Target: putative ubiquitin thioesterase otu1 from Schizosaccharomyces pombe.

Target sequence: MSSLRLRLKYENQSAVETVEANATVGSFLDLVAAKFSLPRNSIALKFGFPPQDIPLVNSDVPLSTLVSSGQQILVLKNAATSFSTNEPAKPPIPNAATKPTFPPQTEISNPPAVSHQSKNTSQDPPYVSTPIGDIALRVMPDDNSCLFRALSKPLGFSPYELREIVANQVLSNPDIYSTAILGKPSIEYASWIRKETSWGGYIELSILSSHFGVEICSVDVKTGRVDSYNPQPATGQRTYIVYSGIHYDLAALAAVLWDTDVDVVLFDASDVTITPYVQQLASLLKNMHYYTDTASFSIRCTICGTGLVGEKDATAHALATGHTQFGEY

Starting nanobody, numbered sequentially along the chain: DVQLVESGGGLVQPGGSLRLSCAASGFTFSHYDVGWFRQAPGKEREFIGAISGGGSYTYYAVSEKGRFTISRDNSKNTLYLQMNSLRPEDTAVYYCAADFGVDYEWRSPEAYDYWGQGTLVTVSS

A model of the two together, with the target as the first chain:
């Protein structure tokens, strides 16, 4: 007999509960009421995104027919008020709206991401609570494909396929993607970006945002700066990536913190409320020191922006990436 | 007809070593990340580690503490798991899995699109 493992979230409290797969909606509601000391008839349960009601009127229905193991269940005390428009228990985002928008400026760093140990999957990701739900950081594997991995879900293509799209756009538009822009001939750049060891940066963000007609906003953890690629997107859609100085991650609206299948990763580009929420996440990450301080680097690759320490690192970088143009950091 | 077929499981004594293989067919193996999971009796499927499509990057669950090594040979369409210093608690069915790249929670079984049938590893004295 299988069981369901569910994260229950009530205001600022969360708990992981394991229930029998044959548990009914009614028996689960009793467990929730006891867990959070709530009147049973005041409880609303939601799952997924947008949050959908778990029907409580059919209390004999097995819970497993409605939800899956690993999902987060939102527990609301809703005796008389609608949930859909306002969650008064969640504070507004701090006043990030006064932060100016800066021109796009991408920085790509290299060499440490050859192999990494994964984090314990039982830990919650960094997130901020907002009136529309949790804006969470979805951490990409620490490798040189992190930009492409972060964009895979919102754009609907694998990192390999995204690299191919970039390569093909570069080859098809050599007047735009000249050697002066790329730092190498377009044929060499296309071959280089196809390699999984090659980091993506602003060139790739520009190409992919234009190709898919999606605005890509990069939010810098250290500075809070928002760089927008394709700000008038043909699809009317926007996605957010989070830049930490050497790494890209994805910001997602998470109905279930540990279940990425129900994440919202594309937003209406005209919705002015989302960017401040992601900036709140960036501020949390800054306070956690989730960024690389590049002040200690002595040189950088002018092609991918990777910070390097000394001639030995520059030589290793050139051997690994084919990049041979370096400047002061 | 995507196929992933594990082999090399069996009985091994504590402190021993075992090398698992996963033969892949029906897709372009080198384009996709692949990984290893295991499931002990009565437990959930547990992430062991993964390796990038070209083999340049490997990722391991923190709990493995450096005892396991993942590698791949793209010319043979084969994924490997070298397991050393085996313990009775390593007894499990071992699965290989392929990730087609649109899911970013690569440590979760739900991120993987195709699975092998598994190979049993038993560690006992």
């Amino acid at each position: 007999m299988s069981s369901l493992r569910l994260r229950l979230k009530y205001e600022n409290q969360s708990a992981v509960e394991t229930v029998e797969a044959n548990a009914t909606v009614g028996s689960f509601l009793d467990l929730v009421a006891a867990k959070f000391s709530l009147p049973r008839n005041s409880i609303a349960l939601k799952f997924g995104f947008p949050p959908q009601d778990i029907p409580l009127v059919n209390s004999d229905v097995p819970l497993s027919t409605l939800v899956s193991s690993g999902q987060q269940i939102l527990v609301l005390k809703n005796a008389a008020t609608s949930f859909s428009t306002n969650e008064p228990a969640k504070p507004p985002i701090p006043n990030a709206a006064t932060k100016p928008t800066f021109p796009p400026q991408t920085e790509i760093s290299n060499p440490p991401a050859v192999s990494h140990q994964s984090k314990n999957t039982s830990q919650d990701p960094p997130y901020v609570s907002t009136p529309i739900g949790d804006i969470a950081l979805r951490v990409m594997p620490d490798d040189n494909s992190c930009l492409f991995r972060a964009l895979s879900k919102p754009l609907g293509f694998s990192p390999y396929e995204l690299r191919e799209i970039v390569a093909n756009q570069v080859l098809s538009n050599p007047d735009i993607y000249s050697t002066a822009i790329l730092g190498k001939p377009s044929i060499e750049y296309a071959s280089w970006i196809r390699k999984e060891t090659s980091w993506g940066g602003y060139i790739e963000l520009s190409i992919l945002s234009s190709h898919f007609g999606v605005e890509i906003c990069s939010v810098d953890v250290k500075t809070g700066r928002v760089d927008s690629y394709n700000p008038q997107p043909a699809t009317g859609q926007r996605t957010y990536i989070v830049y930490s100085g050497i790494h890209y991650d994805l910001a997602a609206l998470a109905a279930v913190l540990w279940d990425t299948d129900v994440d919202v990763v594309l937003f209406d580009a005209s919705d002015v409320t989302i960017t401040p929420y992601v900036q709140q996440l960036a501020s949390l990450l800054k306070n956690m020191h989730y960024y690389t301080d590049t002040a200690s680097f002595s040189i950088r690759c002018t092609i991918c922006g990777t910070g390097l320490v000394g001639e030995k690192d520059a030589t290793a970088h050139a051997l690994a990436t084919g990049h041979t143009q370096f400047g002061e950091y | 007809d995507v196929q992933l077929v594990e082999s090399g499981g069996g009985l091994v004594q504590p402190g021993g070593s075992l090398r698992l293989s996963c033969a892949a067919s029906g897709f372009t193996f080198s384009h996709y990340d692949v990984g290893w999971f295991r499931q002990a009796p009565g437990k959930e499927r547990e992430f062991i580690g993964a390796i990038s499509g070209g083999g340049s990057y490997t990722y391991y669950a923190v709990s493995e503490k450096g005892r396991f090594t993942i590698s791949r040979d793209n010319s043979k369409n084969t994924l490997y798991l070298q397991m050393n210093s085996l313990r009775p608690e390593d007894t499990a069915v071992y699965y290989c899995a392929a990730d087609f790249g649109v899911d970013y929670e690569w440590r979760s079984p739900e991120a993987y699109d195709y699975w092998g049938q598994g190979t049993l590893v038993t560690v006992s004295s």

All structures and binding outcomes described here were predicted by computation, and none came from an experiment.

## Step 1: Gly54His/Gly101Ser

Gly54His/Gly101Ser replaced glycines in CDR2 and CDR3, and the predicted effect was neutral. His54 kept its backbone hydrogen bond to target Glu196 and added side-chain contact with it. Ser101 likewise kept the backbone bond to target Ser152 and rested against Ser158. However, the pose shifted and binder Gly53 lost its backbone bond to Glu196, which may have offset these gains. The starting design remained the template for the next step.

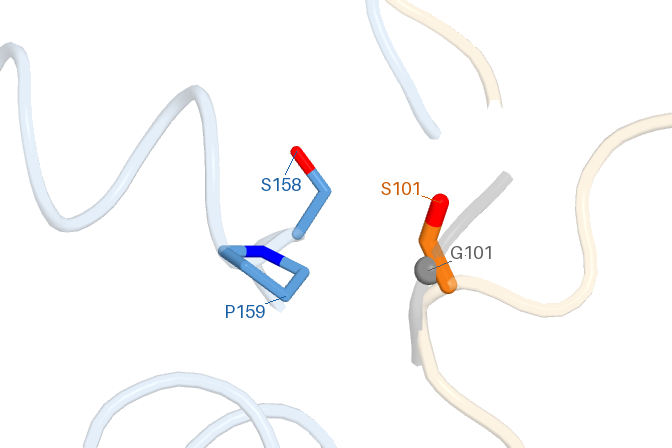
Gly101Ser near target Ser158 and Pro159, with the old binder laid onto the new pose, the old residue in gray, the new one in orange and the target's residues in blue. Only one of the repeated predictions is pictured each time, with dashes for its possible hydrogen bonds; a bond that most other predictions lack is treated as absent in the text.

## Step 2: Gly101Ser/Arg107Tyr

The CDR3 pair Gly101Ser/Arg107Tyr was expected to make little difference. In a shifted pose, Tyr107 lay along target Ile93 to Ala96 and hydrogen-bonded to the Ala96 backbone. Position 101 lost its bond to target Ser152, and binder Gly53 again let go of Glu196. The new contacts seemed only to compensate for the old ones, and neither mutation was kept.

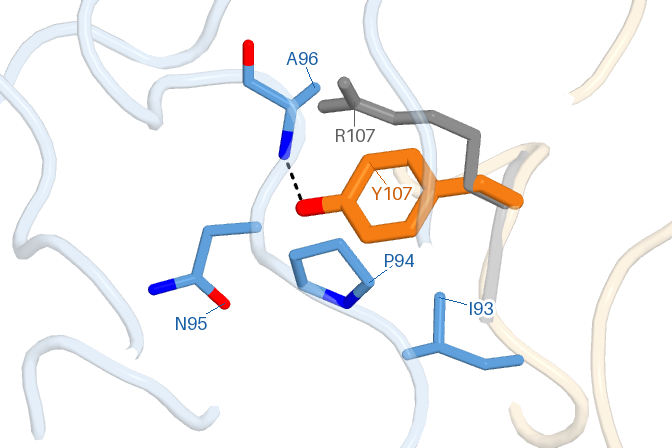
Arg107Tyr with target Ile93, Pro94, Asn95 and Ala96, the old binder superposed on the new pose.

## Step 3: Trp106Tyr/Glu110Thr

Trp106Tyr/Glu110Thr, also in CDR3, was expected to help and became the template. The smaller ring of Tyr106 still sat against target Pro141. Position 110 only grazed target Asp261 before and after, but threonine removed a negative charge near that acid, plausibly easing repulsion. As the pose adjusted, binder Asp103 formed a salt bridge with target Lys153, and binder Phe100 met target Glu161. The gain could not be assigned to either mutation alone.

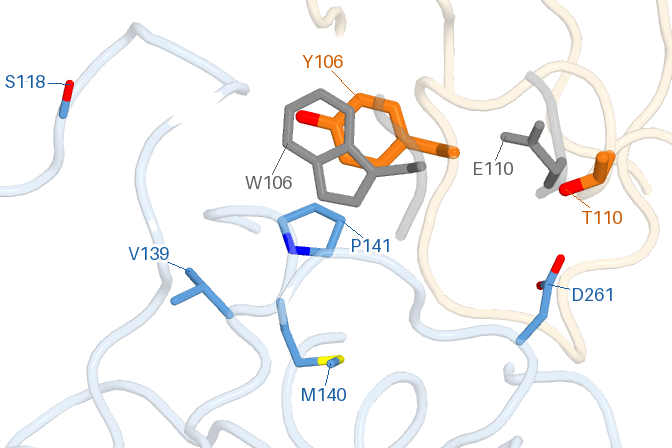
Trp106Tyr/Glu110Thr with target Val139, Met140, Pro141 and Asp261.

## Step 4: Val102Thr/Asp103Ser

For Val102Thr/Asp103Ser, in the middle of CDR3, the predicted effect was negative. Val102 had rested on target loop residues Gly156 and Phe157 and shared a backbone-to-backbone hydrogen bond with Lys153. Threonine, similar in shape but more polar, made only marginal contact with that lysine, and Ser103 lacked the charge for the salt bridge. Losing both links to target Lys153 probably explained the decline. The template was unchanged.

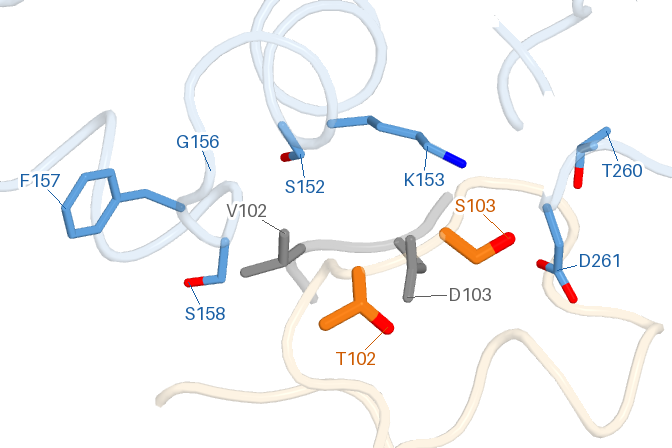
Val102Thr/Asp103Ser with target Ser152, Lys153, Gly156, Phe157 and Asp261.

## Step 5: Asp103Ser

Asp103Ser on its own was expected to hurt and was not retained. The salt bridge to target Lys153 disappeared, and serine found no stable partner. In the shifted pose, binder Val102 also lost its backbone bond to Lys153, and binder Phe100 left target Glu161. This suggested that, in this template, the aspartate helped hold the neighbouring part of CDR3 in place.

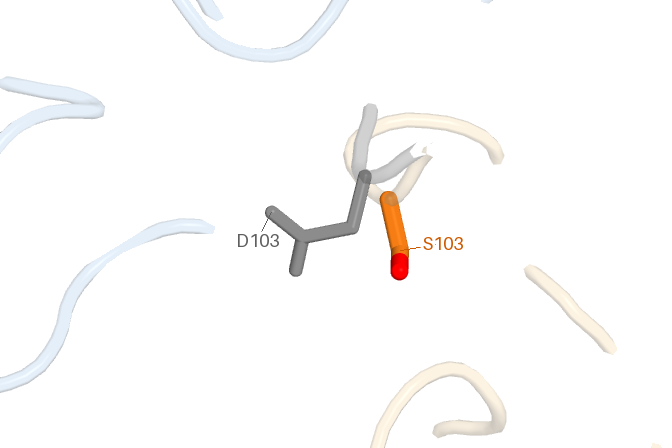
Asp103Ser, with the old binder overlaid on the new pose and no target residue near enough to draw.

## Step 6: Gly54Ser/Glu105Tyr/Tyr106Trp

Gly54Ser/Glu105Tyr/Tyr106Trp altered CDR2 and CDR3, with a negative predicted effect. Locally the contacts looked favorable: Ser54 added a hydrogen bond to target Glu196, Tyr105 leaned on target Thr260, and the restored Trp106 stayed against target Pro141. But the pose moved, and binder Gly55 and Ser56 lost their hydrogen bonds to Glu196. A disturbed grip on this glutamate was a likely cause, although no single mutation could be blamed. All three were dropped.

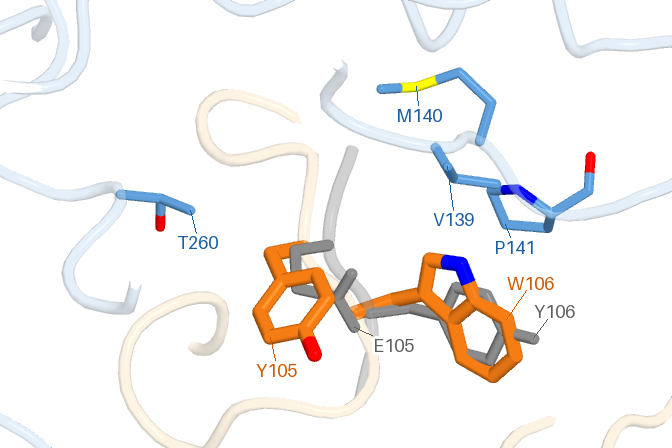
Glu105Tyr/Tyr106Trp with target Val139, Met140, Pro141 and Thr260, the old binder laid onto the new pose.

## Step 7: Asp99Gln/Val102Thr/Asp103Ser

The CDR3 combination Asp99Gln/Val102Thr/Asp103Ser was expected to hurt severely, so the template stood. Positions 102 and 103 lost their hold on target Lys153, as in step 4, but this time the nanobody adopted a different pose. Position 99 had no lasting target contact as either aspartate or glutamine, so its contacts did not explain the larger drop. One possibility was that Asp99 supported the shape of CDR3 from within.

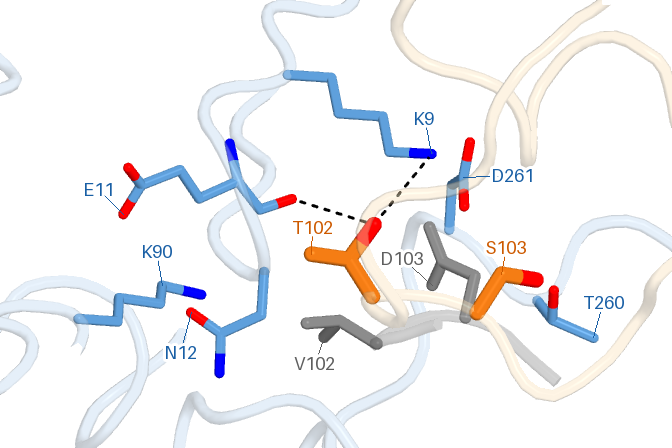
Val102Thr/Asp103Ser with target Lys9, Glu11, Asn12, Lys90, Thr260 and Asp261, the old binder superposed on the new pose.

## Step 8: Phe100Arg

Phe100Arg in CDR3 had a slightly positive predicted effect and was carried into the template. The phenylalanine ring had lain against target Ser158 and the helix residue Glu161. Arginine instead formed a salt bridge with Glu161. A positive side chain probably suited this acidic spot better than a nonpolar ring, with the loss of ring packing perhaps limiting the gain.

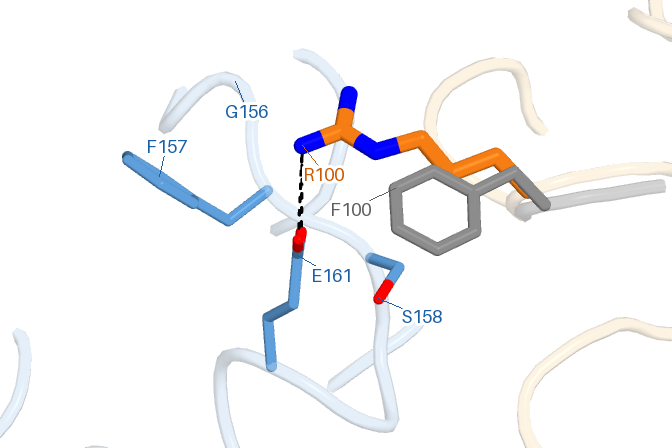
Phe100Arg with target Gly156, Phe157, Ser158 and Glu161.

## Step 9: Glu105Gln

Glu105Gln removed a charge from CDR3 and was expected neither to help nor to hurt. The glutamate had only brushed target Thr260. In a shifted pose, glutamine contacted both Thr260 and the target stretch from Asn110 to Ala113, hydrogen-bonding to the Ala113 backbone. That proline-rich stretch may be too flexible to offer much support, but the contacts alone did not explain the lack of benefit. The template kept Glu105.

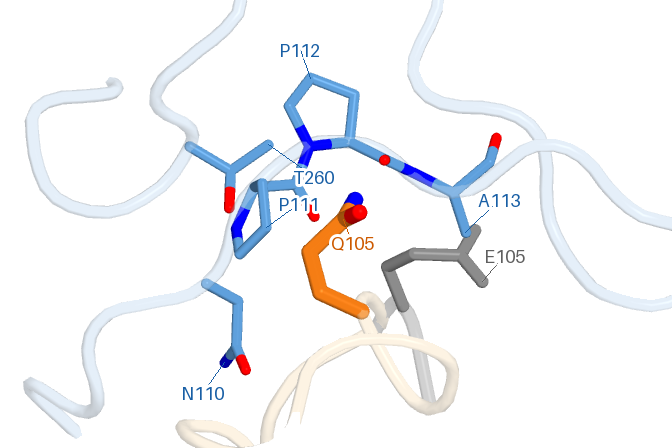
Glu105Gln with target Asn110, Pro111, Pro112, Ala113 and Thr260.

## Step 10: Val102Thr/Thr110Arg

With Val102Thr/Thr110Arg in CDR3, predicted binding was about unchanged. Binder Thr110, which by now hydrogen-bonded to target Asp261, gave way to an arginine that formed salt bridges with Asp259 and Asp261, though it also approached the positive target Lys99. Thr102 still touched target Phe157 but lost Gly156 and the backbone bond to Lys153, and binder Asp103 lost its salt bridge. Gains at one site may have cancelled losses at the other. The pair was not adopted.

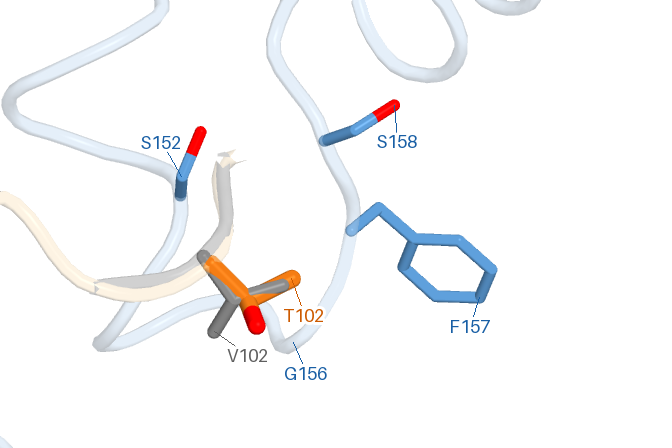
Val102Thr with target Ser152, Gly156, Phe157 and Ser158, the old binder overlaid on the new pose.

## Step 11: Gly53Ser/Arg100Trp/Val102Thr

Gly53Ser/Arg100Trp/Val102Thr, spanning CDR2 and CDR3, was expected to hurt. Ser53 lost the backbone bond to target Glu196. Trp100 gave up the salt bridge with target Glu161 and settled against Glu11 and Ser82. Binder positions 102 and 103 again lost their bonds to target Lys153. The new packing apparently could not replace these polar interactions, and the template was left as it was.

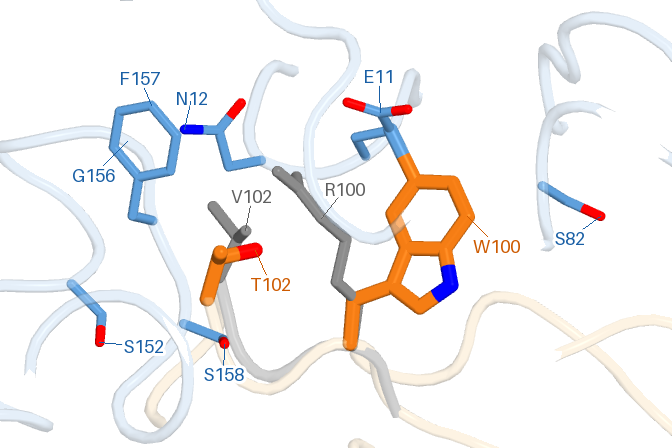
Arg100Trp/Val102Thr with target Glu11, Asn12, Ser82, Phe157 and Ser158, the old binder laid onto the new pose.

## Step 12: Gly53Tyr/Thr110Arg

The predicted effect of Gly53Tyr/Thr110Arg was positive, making this the new template. In CDR2, Tyr53 traded glycine's backbone bond to target Glu196 for ring contacts with Tyr160 and Glu196 and a hydrogen bond to Arg163. Binder Tyr57 also gained a bond to the backbone of target Asn144. In CDR3, Arg110 replaced threonine's hydrogen bond with salt bridges to target Asp259 and Asp261, this time with binder Val102 intact. Both mutations looked chemically well matched, but neither was tried alone.

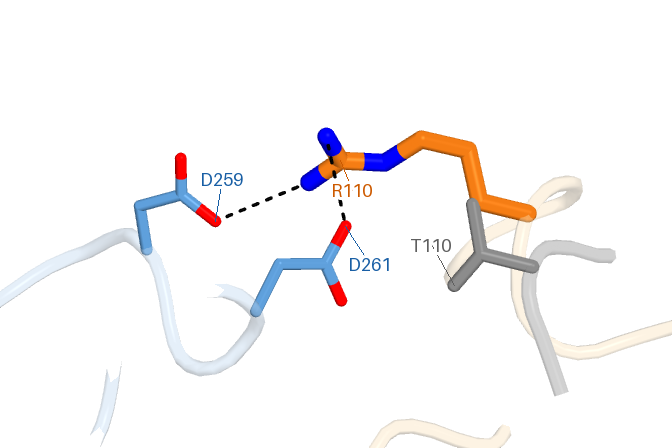
Thr110Arg with target Asp259 and Asp261.

## Step 13: Glu105Tyr/Tyr106Asn

Glu105Tyr/Tyr106Asn moved an aromatic ring one place along CDR3 and was expected to hurt. Tyr105 gained contact with target Thr260, but the short, polar Asn106 scarcely reached target Pro141. Aromatic rings stack well on proline, so losing that pairing was a plausible cause. Tyr105 could not be cleared, since it had also been part of the decline in step 6. Neither mutation was kept.

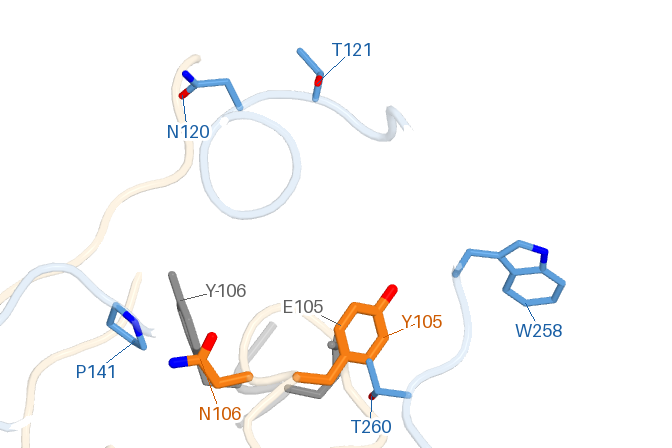
Glu105Tyr/Tyr106Asn with target Asn120, Thr121, Pro141, Trp258 and Thr260.

## Step 14: Ser52Phe/Tyr104Asp/Glu105Ser

For Ser52Phe/Tyr104Asp/Glu105Ser, the predicted effect was negative and the template was retained. In CDR3, Tyr104 had nestled among target Arg138, Met140, Lys153, Leu250 and Thr260 while hydrogen-bonding to Asp263. Aspartate reached only Met140 and Thr260, and it brought a negative charge toward an acidic loop. Ser105 gained a hydrogen bond to target Thr260. In CDR2, Phe52 exchanged serine's bond to target Glu196 for packing against Pro141 and Arg149, and binder Tyr53 lost its bond to target Arg163. Removing the Tyr104 ring probably mattered, but its cost could not be separated from the other changes.

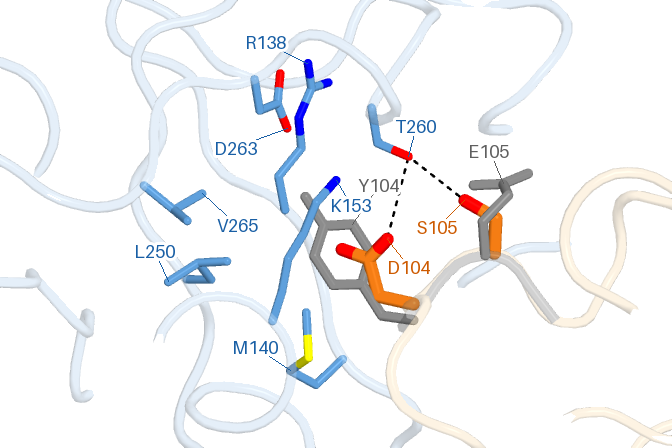
Tyr104Asp/Glu105Ser with target Arg138, Met140, Lys153, Leu250, Thr260 and Asp263.

## The resulting design

The best design was the template from step 12, which carried Gly53Tyr/Phe100Arg/Trp106Tyr/Glu110Arg relative to the start. It was predicted to bind far better than the starting nanobody, and its interface was modelled with confidence.

Final sequence: DVQLVESGGGLVQPGGSLRLSCAASGFTFSHYDVGWFRQAPGKEREFIGAISYGGSYTYYAVSEKGRFTISRDNSKNTLYLQMNSLRPEDTAVYYCAADRGVDYEYRSPRAYDYWGQGTLVTVSS

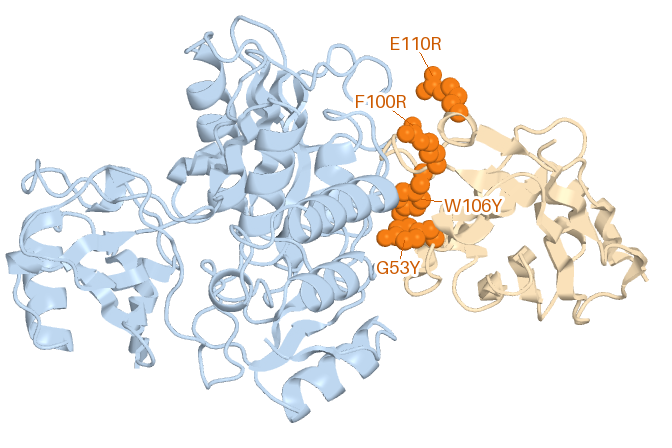
The whole final complex, with the target in pale blue, the binder in pale orange and the side chains that differ from the start as orange spheres.

## What the predictions favored

In CDR2, the predictions favored small residues at 52 and 54 to 56, surrounding target Glu196 with backbone and serine hydrogen bonds. Tyrosine fitted at 53, where it reached target Tyr160 and Arg163. Several unvaried binder residues also carried the modelled interface: His31 on target Tyr160, Asp33 paired with Arg149, and Tyr57 and Tyr59 around Asp143.

In CDR3, they favored arginine opposite the target's acids, slightly at 100 for Glu161 and, as part of a double mutation, at 110 for Asp259 and Asp261. The preferred packing residues were valine at 102 against target Gly156 and Phe157, tyrosine at 104 among Met140, Lys153 and Leu250, and an aromatic ring at 106 on Pro141. Aspartate was preferred to serine at 103, although in the final model it lay near target Asp261 without its earlier salt bridge.

The changes to avoid were those that stripped the rings from binder positions 104 or 106, broke the backbone link to target Lys153, or loosened the hold on target Glu196 without compensation. Extra contacts with roughly the first 120 residues of the target appeared often but did not accompany any predicted improvement.